# Minibinder against a Gammaproteobacteria esterase: what each swap does at the interface

The target is an esterase from Gammaproteobacteria, possibly shown as a single domain. Its Ser100 lies in the Gly-X-Ser-X-Gly motif typical of serine hydrolases.

Target sequence: MACTFIAPAKAPIDTVVYSDPDESDTLIVMLPGAAQWVEEYEERGLVRLIEDCNAEISVIGAQAYFGYYRTKTIVTRLREDIILPAIADGKTNIWLLGTSMGGVGTLLYRAKYPAEISGIMAMAPYVGDEDELTEYLNAEADAGDNKMAIIWRDLERSAANHPSIVLGYGSEDGLGFGIRWLASMLPSQQVHQRSGGHDWETWMALWPDMLESAGLCTP

The site is mixed. Target residues Phe5, Ala34, Ala35, Trp37, Tyr65 and Phe66 offer nonpolar and aromatic surface. Arg70 brings positive charge, while Asp129 to Glu132 and Asp173 bring negative charge. Ser100 and His198 are also within the binder's reach.

The binder is an 87-residue minibinder that uses mainly its helices 1 and 3. Every structure and every verdict here is computed; nothing has been measured at the bench.

Starting binder: MKELNLNLSGGSGRFKERLYEFLQELVEEYAKSESPEEFVDRISDVDRAILREIAAMLTDEDMAQIQEKDPLLAELLDYVRRKNRAN

Modelled complex:
Amino acid sequence: MACTFIAPAKAPIDTVVYSDPDESDTLIVMLPGAAQWVEEYEERGLVRLIEDCNAEISVIGAQAYFGYYRTKTIVTRLREDIILPAIADGKTNIWLLGTSMGGVGTLLYRAKYPAEISGIMAMAPYVGDEDELTEYLNAEADAGDNKMAIIWRDLERSAANHPSIVLGYGSEDGLGFGIRWLASMLPSQQVHQRSGGHDWETWMALWPDMLESAGLCTP
Amino acid sequence: MKELNLNLSGGSGRFKERLYEFLQELVEEYAKSESPEEFVDRISDVDRAILREIAAMLTDEDMAQIQEKDPLLAELLDYVRRKNRAN
Repeated sequence: MACTFIAPAKAPIDTVVYSDPDESDTLIVMLPGAAQWVEEYEERGLVRLIEDCNAEISVIGAQAYFGYYRTKTIVTRLREDIILPAIADGKTNIWLLGTSMGGVGTLLYRAKYPAEISGIMAMAPYVGDEDELTEYLNAEADAGDNKMAIIWRDLERSAANHPSIVLGYGSEDGLGFGIRWLASMLPSQQVHQRSGGHDWETWMALWPDMLESAGLCTP
Repeated sequence: MKELNLNLSGGSGRFKERLYEFLQELVEEYAKSESPEEFVDRISDVDRAILREIAAMLTDEDMAQIQEKDPLLAELLDYVRRKNRAN
């Protein structure tokens, strides 16, 4: 029995502007995980590392909490409220970043609107468990409108292609089966792994290398 | 879930209230189910994914707090944590 109640998901998505340099053509949009408020990216220092590596990057956080996924409006809201306005404002190099559920959001956007972004940086995204993914792969499946199937079909077709996927995860992450499947399809320099679980300590250790490999930092 | 103060790896206090409402909603439906396996299999794919991600972030200290305050929720989350680790 499904829950009787879907959490509200207002339009537009609330945003926080972390960095807004003049005449920037590059934007990073940060998406929160299921157990996370987007301000945590700034509080833990991810934004500061971006500013240190390239002061010309615009950075915003989108408060795309799990309600947007439950109402199935996440891609529409990101696109209409953030991405299309950013393109209209002259952003030509747009990247999405997310941990966990936020990483799923980046994969879903990439699958639906690849021409509008340059790349994604995903930390520990849920990409299916062994049973789900194995069933999908064995059936050679048309899995219909399932959001994971949209992501899986896109990844099989194009994971190594533009828009770039920069992936980070802990070796002991409990959600790791699908993550390792995704990792197997990427150029090795776009995959960042270290010992650790599904936690911020692990992700903070991965972040500098992920950011560098995205090619966004100035020499 | 008003009495819980979970430490979700430094999660924001503002967000915890929406998270607790979600978990309470699920546990009320779980209470009507035959088993955690049956419940997890029949909820929506989105809610299942959210639940698995929350469970993946929980520490042993979080689980101890949940067990004391809401044993039924602890039962559900423990099942999901074990299923995550078996993955």

This is the first reference. Each variant is compared with the reference of the moment, which changes only when a variant is predicted to do better.

## Arg18 to Met with Lys83 to Glu

In the reference, Arg18 on helix 1 rests against target Tyr65, and Lys83 on helix 5 forms a salt bridge with target Asp131. This variant changes both. By the model, it is about as likely to bind as the reference, which stays. Met18 still touches Tyr65, while Glu83 has no lasting partner. Glutamate cannot pair with an aspartate, so that salt bridge probably contributes little.

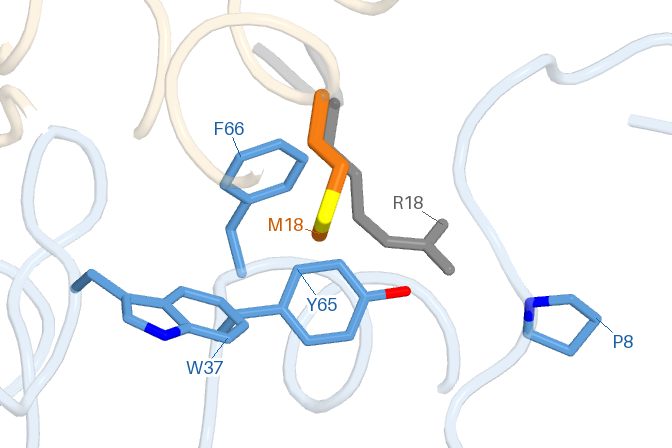
Arg18 to Met near target Pro8, Trp37, Tyr65 and Phe66, with the old side chain gray, the new one orange and the target blue. Each close-up shows one of several predicted models, with close polar atoms joined by dashes; some don't hold up in repeat predictions, and the text doesn't count them.

## Ile54 to Arg

Ile54 is on helix 3 and has no lasting target contact of its own. The swap puts a long, charged side chain there. The model finds this variant far less likely to bind, and the reference stays. Arg54 only grazes target Ala35, and Ile50 loses its contact with Arg70. A likely reason is that a positive charge gains nothing beside small, nonpolar alanines.

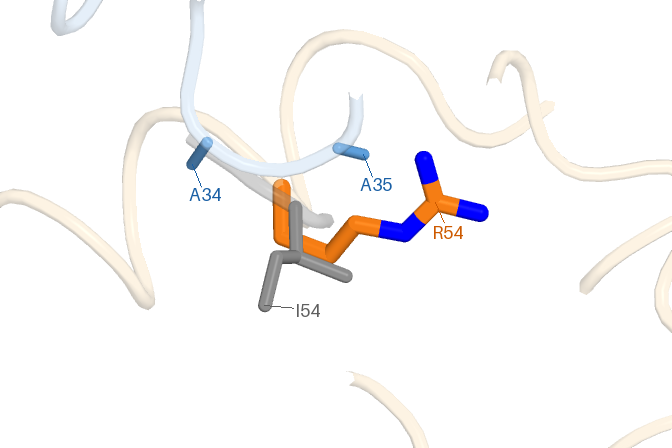
Ile54 to Arg, with target Ala34 and Ala35.

## Arg18 to Met alone

Here the methionine is tested without the change at position 83. Arg18 again starts out against target Tyr65. The prediction is level with the reference, which is kept. Met18 holds the Tyr65 contact, so the contact seems not to need a charge.

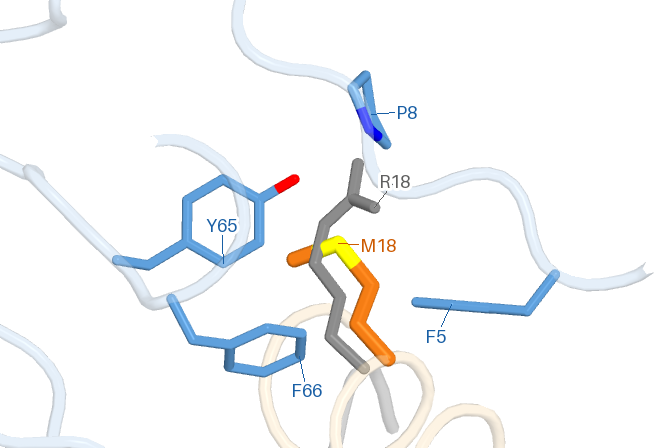
Arg18 to Met, with target Phe5, Pro8, Tyr65 and Phe66.

## Arg14 to His

Arg14, at the start of helix 1, lies against target Trp37. Histidine is shorter and still polar. By the model, the variant is neither more nor less likely to bind, and the reference stays. His14 leaves Trp37 and settles against target Phe5. One aromatic neighbor replaces another, which may be why little changes.

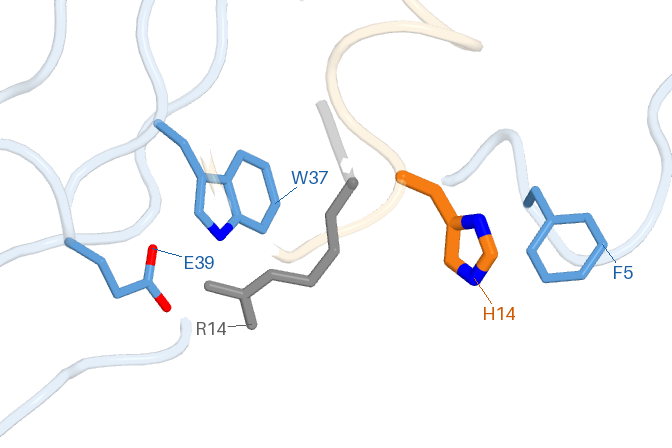
Arg14 to His, with target Phe5, Trp37 and Glu39.

## Glu29 to Leu with Ala56 to Tyr

Glu29 on helix 1 has no lasting target contact. Ala56 on helix 3 touches target Leu175 and His198. With both swapped, the variant is predicted to bind about as well as the reference, which remains in place. Leu29 still finds no partner. Tyr56 keeps both of the alanine's contacts and adds Gly174, so the site appears to have room for a large ring here, though without a predicted gain.

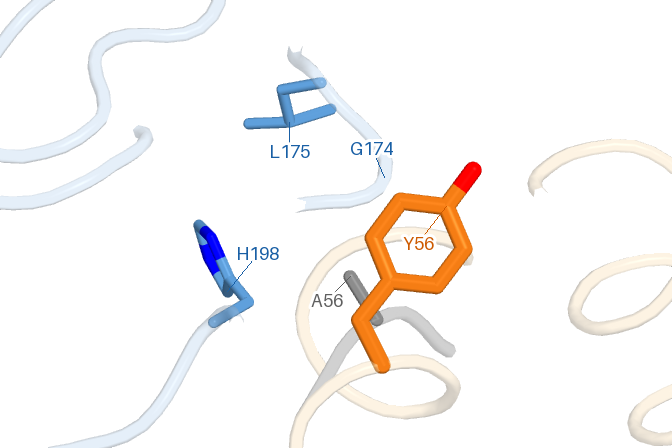
Ala56 to Tyr, with target Gly174, Leu175 and His198.

## Leu26 to Phe with Phe39 to Leu

Neither Leu26 on helix 1 nor Phe39 on helix 2 has a lasting target contact. The variant enlarges one and trims the other. The model sees no real difference, and the reference stays. Both new residues also lack target contacts. Each swap exchanges one nonpolar side chain for another, which fits the flat result.

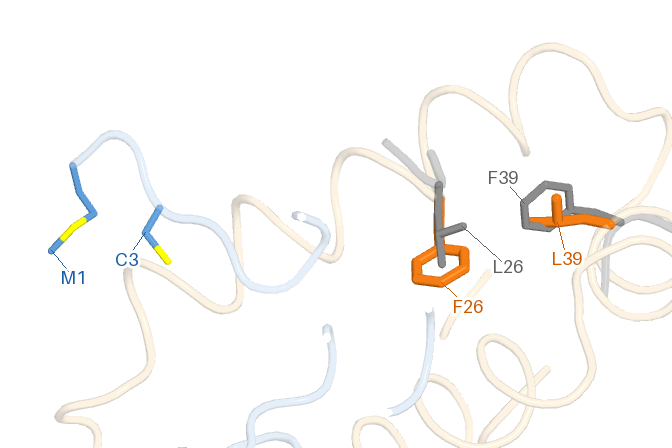
Leu26 to Phe and Phe39 to Leu, with target Met1 and Cys3.

## Phe15 to Val with Arg18 to Phe

Phe15 on helix 1 spans target Ala34, Ala35, Gln36, Trp37 and Tyr65, while Arg18 touches Tyr65. The paired swap shrinks the first and makes the second aromatic. The variant comes out about equally likely to bind, so the reference is unchanged. Val15 keeps only Trp37 and Tyr65, but Phe18 picks up Ala7, Pro8 and Phe66. The new nonpolar contacts may offset the lost ones.

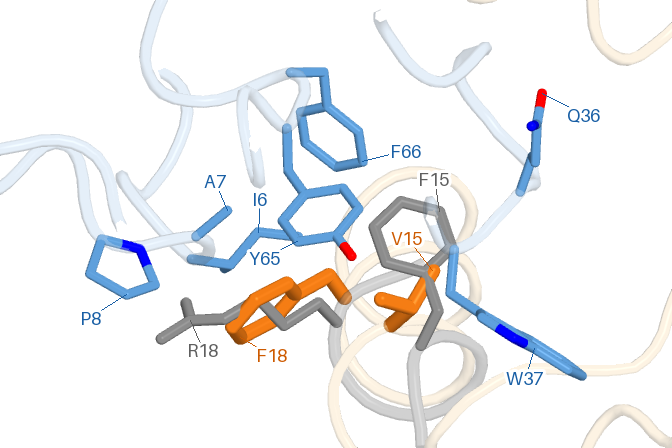
Phe15 to Val and Arg18 to Phe, with target residues including Pro8, Trp37, Tyr65 and Phe66.

## Glu21 to Ala with Ala56 to Glu

Glu21 on helix 1 has no lasting target contact, and Ala56 touches target Leu175 and His198. This variant is more likely to bind, by the model, and becomes the new reference, carrying Ala21 and Glu56 forward. Ala21 remains without a partner. Glu56 keeps the old contacts, adds Gly174, and its side chain hydrogen-bonds to that residue's backbone. It also sits near Asp173, a repulsive pairing that the hydrogen bond may outweigh. The two swaps are not separated, so neither can claim the gain.

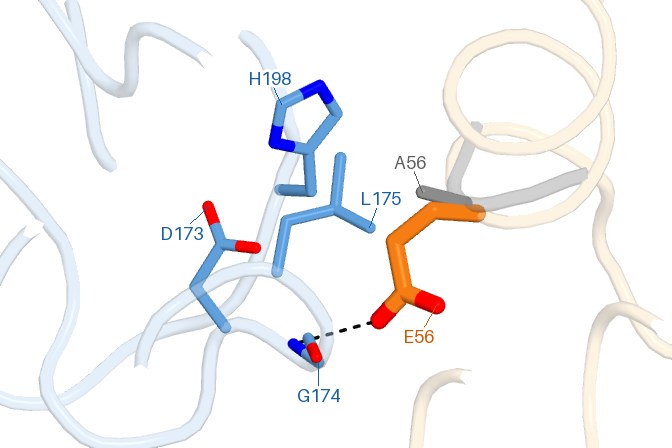
Ala56 to Glu, with target Asp173, Gly174, Leu175 and His198.

## Arg18 to Glu

Arg18 still rests against target Tyr65 in the new reference. This swap reverses its charge. The predicted binding stays about the same, and so does the reference. Glu18 moves to target Pro8, while Phe15 takes up contact with Tyr65. Since even the opposite charge is tolerated, charge probably matters little at this position.

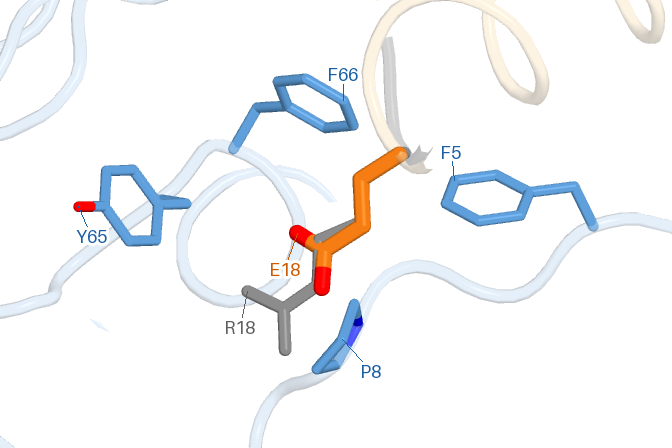
Arg18 to Glu, with target Phe5, Pro8, Tyr65 and Phe66.

## Ala21 to Arg with Val46 to Arg

Ala21 has no lasting target contact. Val46 on helix 3 sits against target Tyr69, Arg70 and Lys147. With arginine at both positions, the variant is much less likely to bind, by the model, and the reference stays. The whole binder shifts in its predicted pose. Arg21 finds no partner, and Arg46 has only a glancing contact with Lys147. Positive charge near Arg70 and Lys147 should repel, a plausible cause, although the pair was not split.

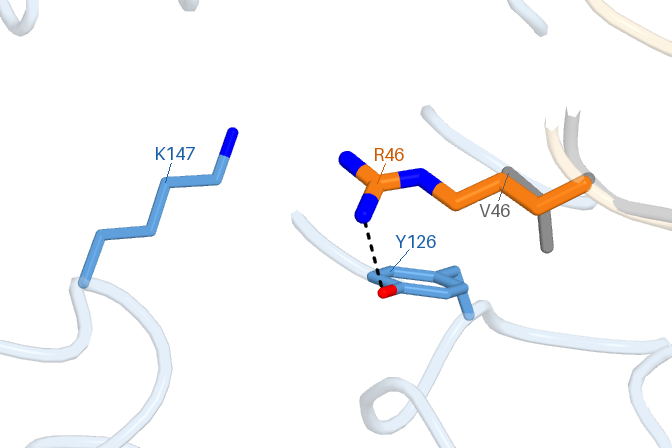
Val46 to Arg, with target Tyr126 and Lys147 and the old binder laid onto the new pose.

## Glu25 to Arg with Glu53 to Asn

Glu25 on helix 1 forms a salt bridge with target Arg70. Glu53 on helix 3 hydrogen-bonds to Ser100 and to the backbone of Met101, and also touches Ala34. The double swap is predicted to be far less likely to bind, leaving the reference in place. The model does not settle on a dependable placement, so new contacts cannot be read. Arginine at 25 would face Arg70 with the same charge, and asparagine is shorter than glutamate. Either could contribute.

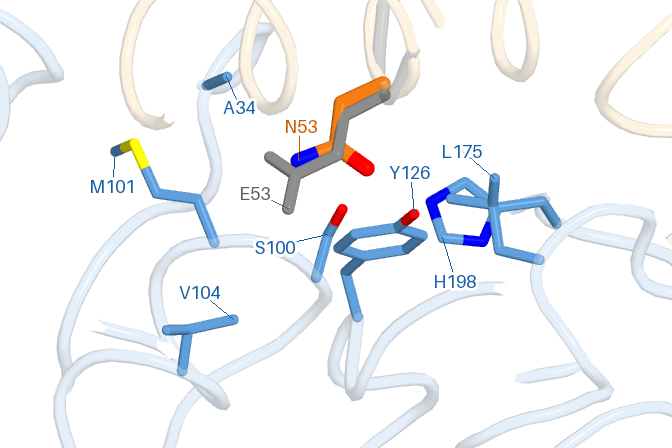
Glu53 to Asn, with target residues including Ser100, Met101 and His198 and the variant laid onto the earlier design's pose.

## Ser12 to Tyr with Asn84 to Thr

Ser12, in the loop before helix 1, touches target Trp37. Asn84 on helix 5 touches Leu175. The model rates this variant less likely to bind, and the reference holds. Yet Tyr12 keeps Trp37 and adds a hydrogen bond to Glu43, while Thr84 keeps Leu175. The contacts at these two positions do not explain the drop.

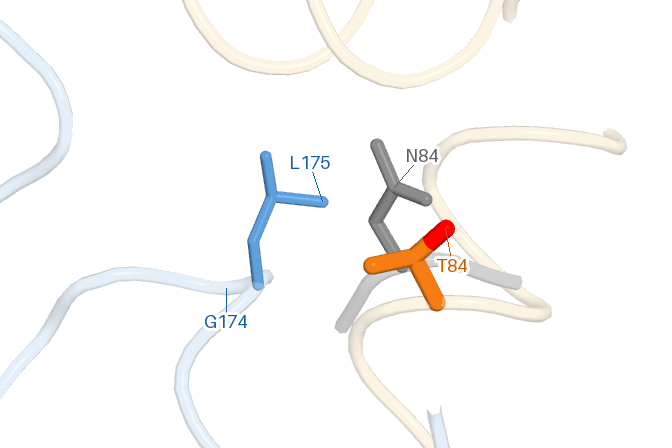
Asn84 to Thr, with target Gly174 and Leu175.

## Phe15 to Met

In the current reference, Phe15 covers target Ala35, Gln36 and Trp37. Methionine is nonpolar too, but not aromatic. The variant is on a par with the reference in predicted binding, and the reference stays. Met15 keeps Gln36 and Trp37 and gains Phe66. A nonpolar side chain seems to suffice here without a ring.

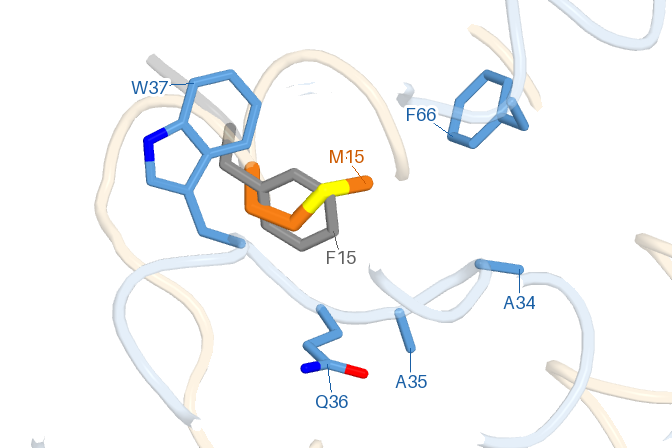
Phe15 to Met, with target Ala34, Ala35, Gln36, Trp37 and Phe66.

## Ser12 to Ala

Ser12 touches target Trp37, and this swap removes its hydroxyl. By the model, the chance of binding hardly moves, and the reference is kept. Ala12 has no lasting target contact, so the serine's touch on Trp37 is probably worth little.

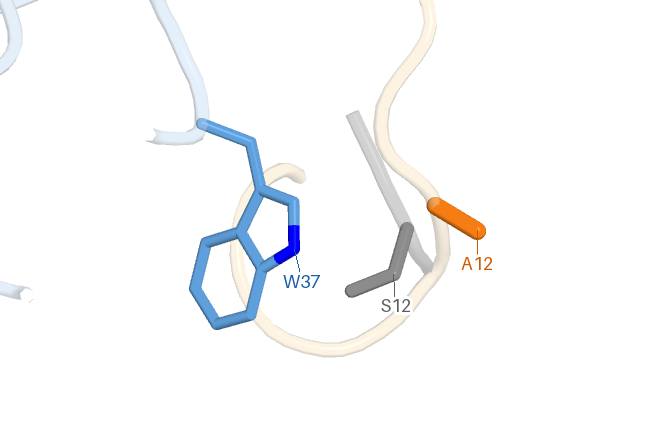
Ser12 to Ala, with target Trp37.

## Phe15 to Leu with Asp47 to Arg

Phe15 lies over target Ala35, Gln36 and Trp37, and Asp47 on helix 3 forms a salt bridge with Arg70. With both changed, the variant is far less likely to bind, by the model, and the reference stays. Leu15 keeps all three of the phenylalanine's contacts. Arg47 now faces Arg70 with the same charge, which makes it the likelier culprit, though the pair was not separated.

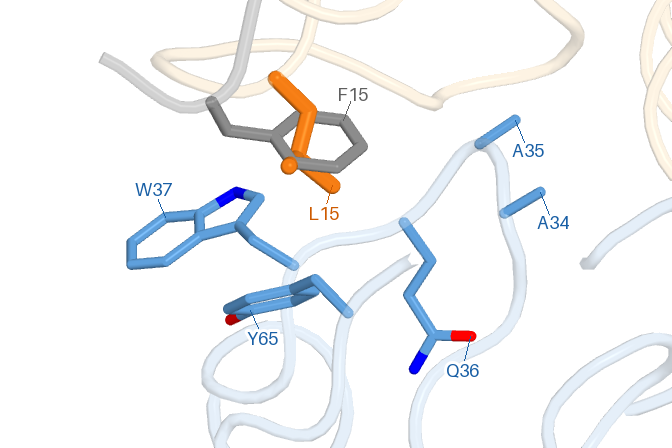
Phe15 to Leu, with target Ala34, Ala35, Gln36, Trp37 and Tyr65.

## Ser9 to Gly

Ser9, in the loop before helix 1, hydrogen-bonds to target Glu40 and Trp200. Glycine has no side chain to offer. The model judges this variant more likely to bind, so it becomes the reference, with Gly9 joining Ala21 and Glu56. Gly9 now makes a backbone-to-backbone hydrogen bond with Ala35, and the backbone of neighboring Gly10 bonds to Glu40. Losing the side chain may let the loop settle closer to the target.

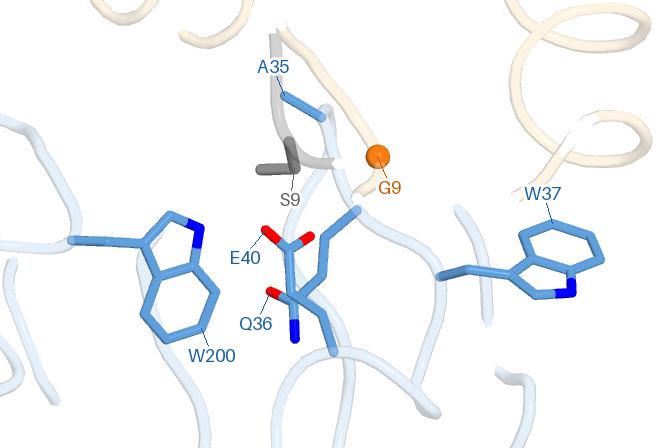
Ser9 to Gly, with target Ala35, Gln36, Trp37, Glu40 and Trp200.

## Asp47 to Glu with Glu56 to Asp

Asp47 forms a salt bridge with target Arg70. Glu56 bonds to the backbone of Gly174 and touches Leu175 and His198. The variant lengthens one acid and shortens the other. It is predicted to be much less likely to bind, and the reference stays. Asp56 keeps its predecessor's contacts and adds a hydrogen bond to His198. Glu47 loses Arg70 and only brushes Cys3. The lost salt bridge is a reasonable suspect, but the swaps came together.

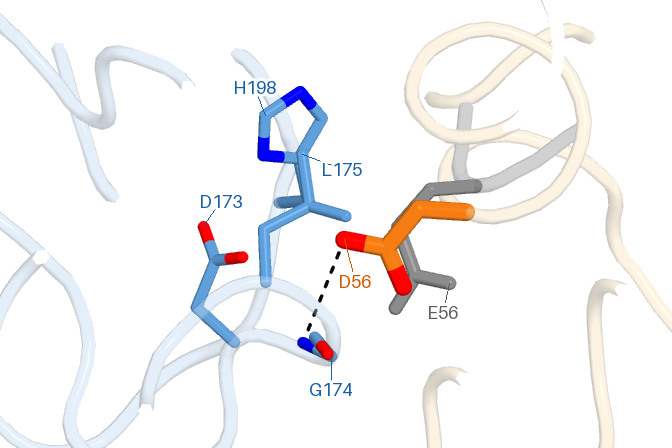
Glu56 to Asp, with target Asp173, Gly174, Leu175 and His198.

## The best design

The best design overall is the last reference: the starting binder with Ser9 to Gly, Glu21 to Ala and Ala56 to Glu. It is predicted to be more likely to bind than the start.

Final binder: MKELNLNLGGGSGRFKERLYAFLQELVEEYAKSESPEEFVDRISDVDRAILREIAEMLTDEDMAQIQEKDPLLAELLDYVRRKNRAN

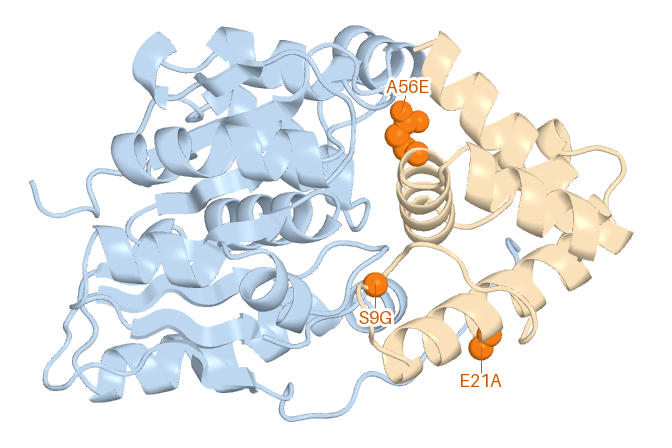
The whole final complex, with the target pale blue, the binder pale orange and the side chains that differ from the start as orange spheres.

## What this target wants from a binder

The predictions favor a nonpolar side chain at binder position 15, against target Trp37 and its neighbors. Phenylalanine, methionine and, in a pair, valine all serve. Position 54 should stay nonpolar: arginine there, tested alone, is strongly disfavored.

Around target Arg70, the predictions favor acids at 25 and 47 and a nonpolar residue at 46. Arginine at any of the three appears only in variants that fall sharply, always beside another swap. At 47, even glutamate goes with a large drop, so aspartate is the safer choice. Glu53, which reaches Ser100 and Met101, also looks worth keeping, though it was changed only together with Glu25.

Near target Gly174, glutamate at 56 belongs to the best design, but its share of the gain is unproven. Glycine at 9 has the clearest support, since it improved the prediction alone.

Positions 14 and 18 are forgiving, and 12 accepts alanine. They are places to adjust other properties, not where these predictions find better binding.